Q: The target is the urease accessory protein UreE from Alphaproteobacteria, possibly just one domain of it: MLMIARILGASDDPDLHARLHAHEHADTREWVTLSRADLARRRMRVASDRGTEIAIALPRDTPLFDGAVLHLDAARAIVVRMEAEEWLRLRPRDTDAALRIGYHAGNLHWRARFEGDDLLVALERPRATYLDRLAAFLADGDIRLIGTGGDDETKTPARAGGRA

The starting design is an 80-residue minibinder: MVDIDKLTEKVLEKLREKTDDPEAFELVKEAIRRLHESGELDDPDYPYDVFAVEVKGREVWALVEYDENGNVVNAEVYIE

Co-folded model of the target and the binder:
């Protein structure tokens, strides 16, 4: 169990870069993958992707962040990364549908943003829970779900827009 | 809020399995008191929690497990 009471710095810090790069090359850099919600926490018990058990208890003014270096010695480096976010891309039929789906997403407190004419909704819960809440809009044809796994060329170019 | 008396009981029970040193027991009791005063015990992070505080130059850690009712059922303690 590693006990982490402070952050050593950011992974892009020039003072840490050479040591972190050496661990990347040696395959001794470990990740702690945290959701956006977890980054707001100061206390947690987690494991790295290599199975290293870690206890984190940070001071009140020390937030976790993507790229936070938790541990760095000759044997290993342990770095926080934010969980890759998946997004639903919803294409409204027209402006009226766009307003209704935007209001719907806002009312449900979904993390969402527009990209062009599309509404992107972050998948912070299982995909099915979002699709259940979108069922009427999909059935009515008010919105289309734009995917990368389909070959519908008239409905798909999905652009990755992961910035929240 | 964490039940401080139950937390203290579980932490000291576990500490006794590791040492008889009376100073270690006093450090841990003081650590829990400081966690209480600082408000760290106000918002537990169920079902597992982690606390750390410095007492007399030592870091005291408590790794706490709660049951479904929020009762403390286990605590590991470390003095570093």
């Amino acid at each position: 169990m590693l006990m982490i009471a402070r952050i050593l710095g950011a992974s892009d810090d020039p003072d840490l870069h050479a040591r972190l790069h050496a661990h990347e090359h040696a395959d001794t850099r470990e990740w702690v993958t945290l959701s956006r919600a977890d980054l707001a926490r100061r206390r947690m018990r987690v494991a790295s992707d290599r199975g290293t058990e870690i206890a984190i208890a940070l001071p009140r003014d020390t937030p976790l962040f993507d790229g936070a270096v938790l541990h760095l010695d000759a044997a290993r480096a342990i770095v926080v990364r934010m969980e890759a976010e998946e997004w639903l891309r919803l294409r409204p039929r027209d402006t009226d549908a766009a307003l209704r789906i935007g209001y719907h997403a806002g009312n449900l407190h979904w993390r969402a943003r527009f990209e062009g004419d599309d509404l992107l909704v972050a998948l912070e819960r299982p995909r099915a829970t979002y699709l259940d809440r979108l069922a009427a809009f999909l059935a009515d044809g008010d919105i289309r779900l734009i995917g990368t796994g389909g070959d519908d060329e008239t409905k798909t170019p999905a652009r990755a827009g992961g910035r929240a | 809020m964490v039940d401080i008396d139950k937390l203290t009981e579980k932490v000291l029970e576990k500490l006794r399995e590791k040492t008889d040193d009376p100073e270690a027991f006093e450090l841990v009791k003081e650590a829990i008191r400081r966690l209480h005063e600082s408000g760290e015990l106000d918002d537990p992070d169920y079902p597992y929690d982690v606390f750390a505080v410095e007492v007399k130059g030592r870091e005291v850690w408590a790794l706490v497990e709660y049951d479904e009712n929020g009762n403390v059922v286990n605590a590991e303690v470390y003095i570093e």

Where do they meet?

A: On a patch of target strands and loops. Met1, Met3, Ile4, Ala5, Met44, Ala55, Ile56 and Ala57 offer nonpolar surface, while Arg41, Arg42, Arg43, Arg45 and Arg60 bring positive charge. All structures and binding changes here are computed, not measured, and reflect how a structure prediction model rates each variant's interface.

Q: Each step is compared with the best design so far. What does F51Y/Y78E do, in the binder's first and third strands?

A: Predicted affinity decreases. Phe51 originally rests against the target's Arg43, and Tyr78 against its Met3, but the variant cannot be placed reliably. Trading a ring for a charge beside methionine may cost nonpolar contact, though either replacement could be responsible.

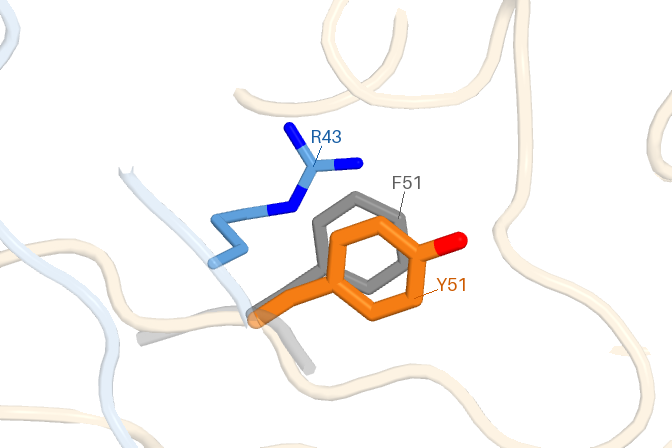
F51Y near the target's Arg43, with the old side chain gray, the new one orange and target residues blue. Only one of the repeated predictions is pictured each time, with dashes for its possible hydrogen bonds; some don't hold up in repeat predictions, and the text doesn't count them.

Q: What about G39L/L63G, in a loop and the second strand?

A: Predicted affinity is far lower, and the binding position becomes uncertain. Leu63 covers the target's Met1 and Met3, which glycine has no side chain to do. Gly39 only grazes the target's Arg60, but leucine might strain that loop.

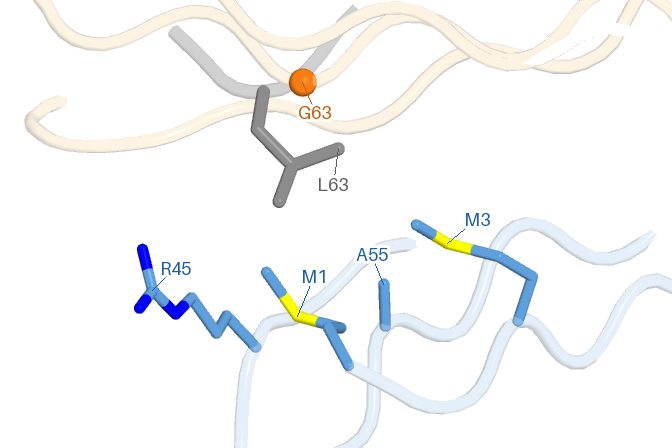
L63G with the target's Met1, Met3, Arg45 and Ala55.

Q: And Y48I/L63I, in the first and second strands?

A: This pair ranks higher and becomes the best design so far. Ile63 keeps the target's Met1 but gives up Met3, and the binder's Val50 loses contact with Ala55. Neither Tyr48 nor Ile48 touches the target consistently. The contacts don't explain the gain, although isoleucine generally suits strands.

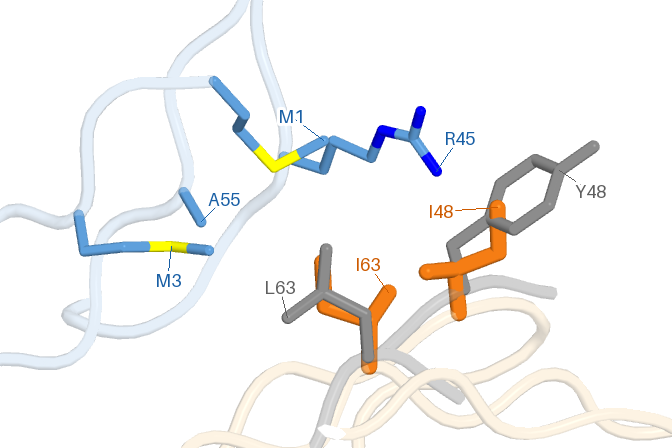
L63I and Y48I with the target's Met1, Met3, Arg45 and Ala55.

Q: How does A52L fare, in the first strand?

A: It is predicted to be tolerated, with about the same rank, and is not kept. Alanine hardly reaches the target's Ala57, whereas leucine lies against both Ala5 and Ala57. The extra nonpolar contact brings no clear benefit here.

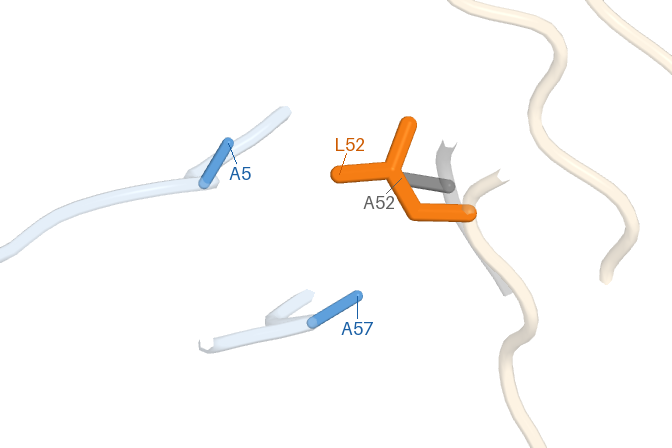
A52L with the target's Ala5 and Ala57.

Q: What happens with E40A/E76K, in a loop and the third strand?

A: The calculation strongly disfavors it. Glu40 forms salt bridges with the target's Arg42, Arg43 and Arg60, while alanine merely brushes Arg43. Glu76 sits at the edge of the target's Arg45, where lysine now puts like charges together. Both replacements plausibly hurt on so positive a surface.

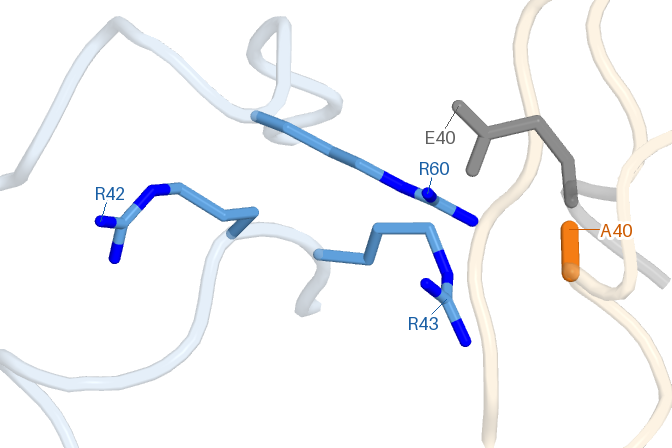
E40A with the target's Arg42, Arg43 and Arg60.

Q: And F51A/E59A, in the first and second strands?

A: Predicted affinity drops sharply. Ala51 loses the ring's contact with the target's Arg43, and Ala59 loses a faint contact with Ala5. The binder's Val50 also loses its backbone hydrogen bond to Arg43, while Glu40 gains one. The missing ring seems the likelier cause, though it is not changed alone.

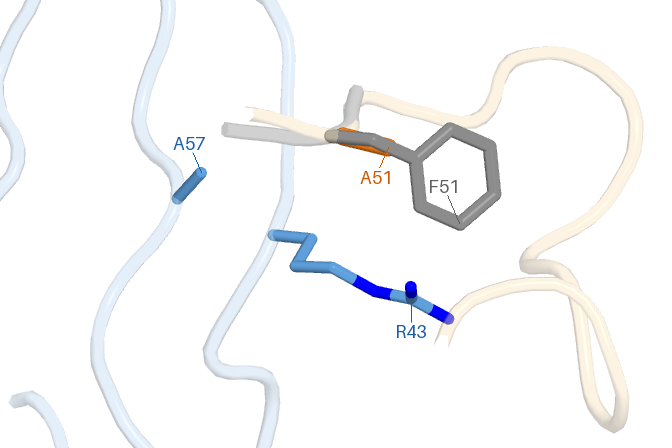
F51A with the target's Arg43 and Ala57.

Q: What does D49L/V50F do to the first strand?

A: It is predicted to be very damaging, leaving no dependable model of the complex. Beforehand, Asp49 pairs with the charge of the target's Arg43, and Val50 makes a backbone hydrogen bond to that residue while nestling against Met44 and Arg45. Leucine cannot form a salt bridge, and phenylalanine may be too bulky.

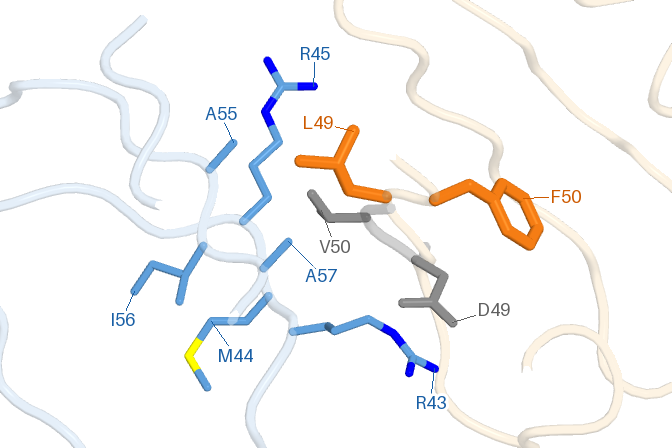
V50F and D49L, laid onto the earlier design's pose, with the target's Arg43, Met44, Arg45, Ala55, Ile56 and Ala57.

Q: What about E59L, in the second strand?

A: Predicted affinity is essentially unchanged, so Glu59 stays. Both side chains only skim the target's Ala5, suggesting a peripheral position. The binder's Glu80 loses contact with Met3 at no evident cost.

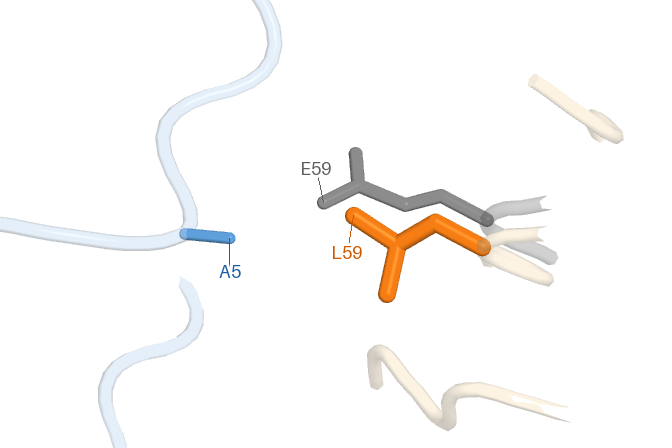
E59L with the target's Ala5.

Q: And D45E, in the loop before the first strand?

A: Predicted affinity increases, and Glu45 is carried forward. Aspartate already forms a salt bridge with the target's Arg41. Glutamate keeps it and also lies against that arginine, so its extra methylene probably allows a closer fit with the same charge.

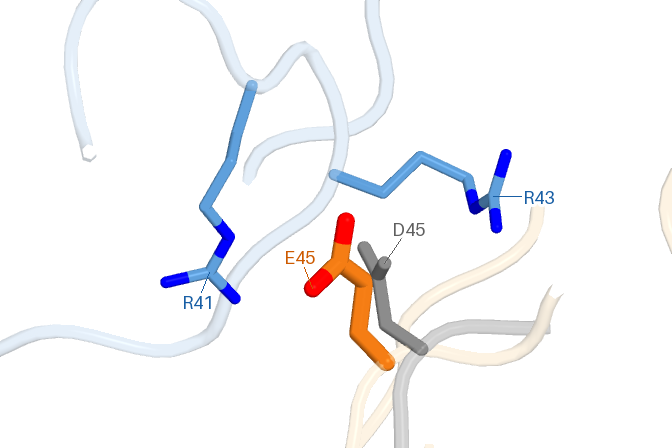
D45E with the target's Arg41 and Arg43.

Q: How does E65L fare, in the second strand?

A: It ranks lower. Glu65 has only marginal contact with the target's Arg45, and leucine has no consistent partner. The acid may help through longer-range attraction, which a neutral side chain cannot supply.

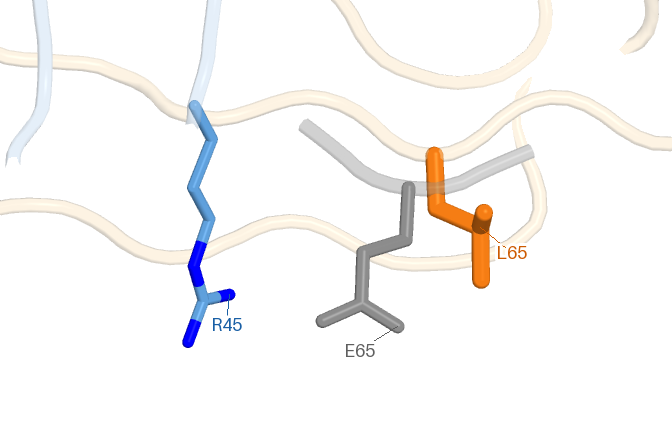
E65L with the target's Arg45.

Q: What about E45W/V50F, in the loop and first strand?

A: Predicted affinity decreases greatly, and the binder has no well-defined placement. Tryptophan cannot reproduce Glu45's salt bridge with the target's Arg41. Val50 hydrogen-bonds through the backbone to Arg43 and fits against Met44, Arg45 and Ile56. Both variants with Phe50 fare badly, which suggests crowding, but each carries another replacement.

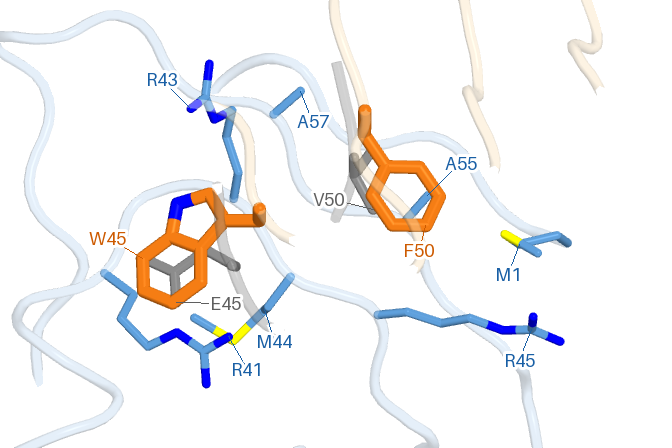
V50F and E45W with the target's Met1, Arg41, Arg43, Met44, Arg45, Ala55 and Ala57.

Q: And E59N, in the second strand?

A: The rank hardly moves, and it is not adopted. Asparagine drops glutamate's slight contact with the target's Ala5. With leucine also tolerated, this position seems to contribute little, which points further toward the loss of Phe51 in F51A/E59A.

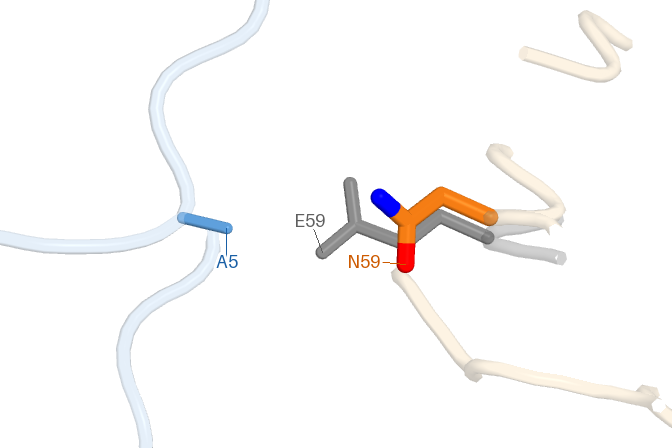
E59N with the target's Ala5.

Q: What does H36K do, in the second helix?

A: Predicted affinity stays about level, and His36 remains. Neither side chain makes lasting contact with the target, so the added charge is probably too remote to matter.

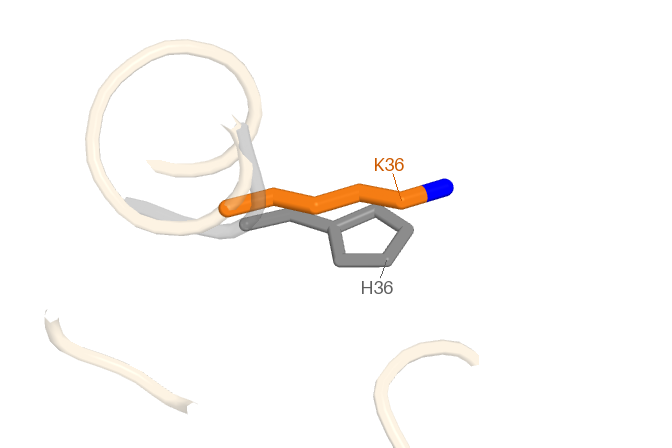
H36K, with no target residue close enough to be drawn.

Q: And A31G/A52L, in the second helix and first strand?

A: The calculation favors it, making it the best design so far. Leu52 turns a faint contact with the target's Ala57 into a firm one, while position 31 stays off the interface as alanine or glycine. The nearby loop contacts shift: the binder's Glu40 gains a backbone hydrogen bond to Arg43 as Asp43 loses its own, and Tyr46 settles against Arg41 as Glu45 lets go of it. A52L alone was neutral on an earlier design, so the gain may depend on Gly31 or on the combination, perhaps with Glu45.

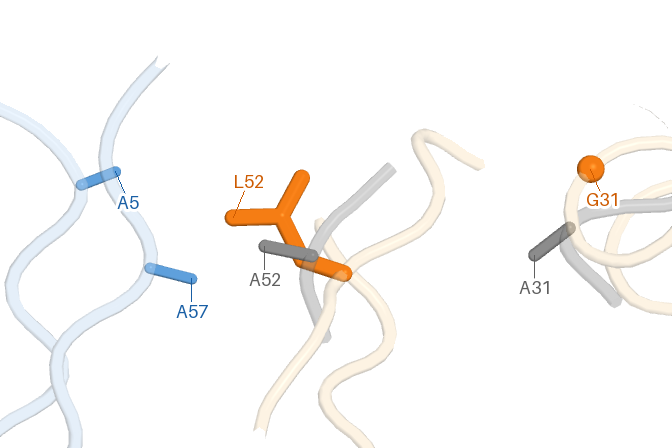
A52L and A31G with the target's Ala5 and Ala57.

Q: How does V50L fare, in the first strand?

A: It ranks far lower, and the model cannot settle on a binding position. Valine makes the backbone hydrogen bond to the target's Arg43 and sits against Met44 and Arg45. This single replacement shows how sensitive the position is. Together with the phenylalanine variants, it suggests that a larger side chain keeps the backbones from meeting.

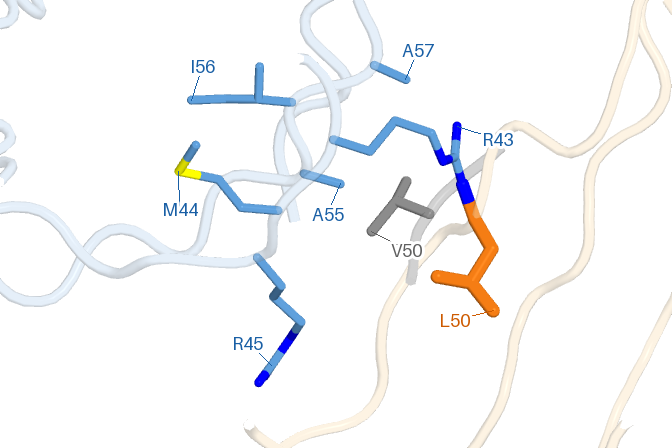
V50L with the target's Arg43, Met44, Arg45, Ala55, Ile56 and Ala57.

Q: What about E40D/I48K, in the loop and first strand?

A: Predicted affinity is much lower. The shorter Asp40 retains salt bridges with the target's Arg42 and Arg60 and the backbone bond to Arg43, but loses the Arg43 salt bridge. Ile48 lightly touches Arg41 and Arg45, whereas lysine brings positive charge close to Arg45. The binder's Glu45 regains its bridge to Arg41 as Tyr46 loses that contact. Shorter reach and repulsion could both contribute.

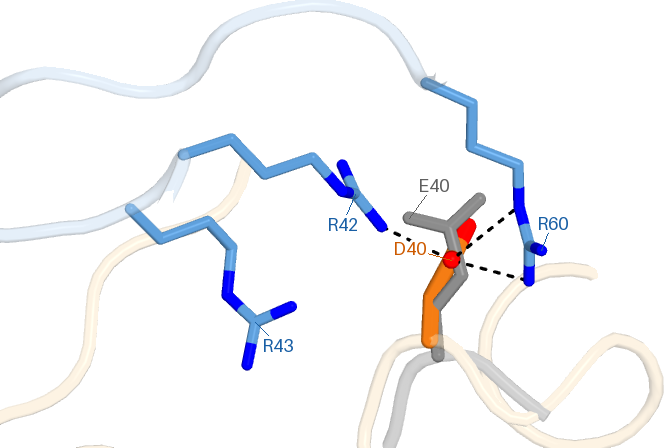
E40D with the target's Arg42, Arg43 and Arg60.

Q: And L41Y/I63V, in the loop and second strand?

A: The pair is strongly disfavored by the calculation. Position 41 only grazes the target's Arg43 as leucine or tyrosine, yet neighboring Glu40 loses its salt bridge to that arginine. Val63 contacts Arg45 instead of Met1, which the binder's Tyr78 picks up. Tyrosine may disturb the loop, or valine may fill its space poorly.

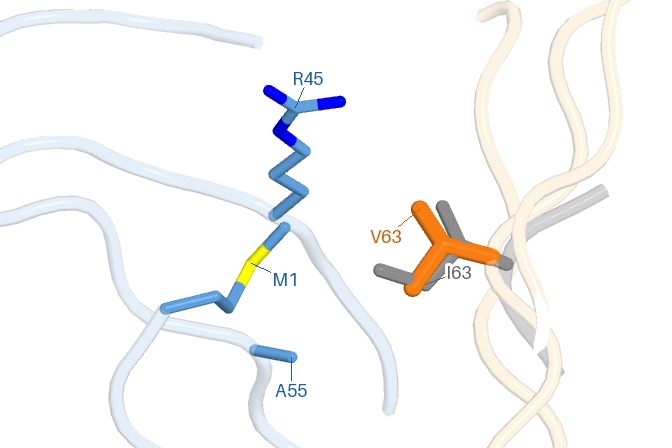
I63V with the target's Met1, Arg45 and Ala55.

Q: Which design is best overall?

A: The one carrying A31G/D45E/Y48I/A52L/L63I, which ranks far higher than the start and has a confidently predicted interface: MVDIDKLTEKVLEKLREKTDDPEAFELVKEGIRRLHESGELDDPEYPIDVFLVEVKGREVWAIVEYDENGNVVNAEVYIE

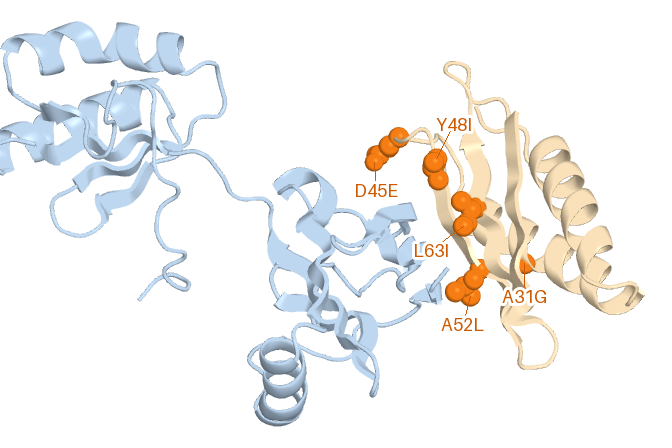
The whole final complex, with the target pale blue, the binder pale orange and side chains that differ from the start as orange spheres.

Q: What does this target want from a binder?

A: The predictions favor acids facing its arginines. The binder's Glu40 reaches Arg42, Arg43 and Arg60, Asp49 pairs with Arg43, and Glu76 pairs with Arg45, with Glu65 also worth keeping. Glutamate is preferred to aspartate at binder position 45, although Tyr46 is what contacts Arg41 in the final model. Backbone hydrogen bonds tie the binder's Ser38 to Arg60, and its Glu40 and Val50 to Arg43.

They also favor nonpolar side chains of fitting size: a compact valine at binder position 50, probably phenylalanine at 51, Leu52 against the target's Ala57, Ile63 against Met1 and Tyr78 against Met3. The binder's Trp61 spans Met3, Ile4, Ala5 and Ala55 through Ala57, though it is never varied.

The calculation argues most directly against enlarging Val50 or making Glu65 nonpolar. Paired replacements also caution against shortening or neutralizing Glu40, placing lysine near the target's Arg45, and shrinking the side chains at binder positions 51 and 63. Binder positions 36 and 59 appear more forgiving.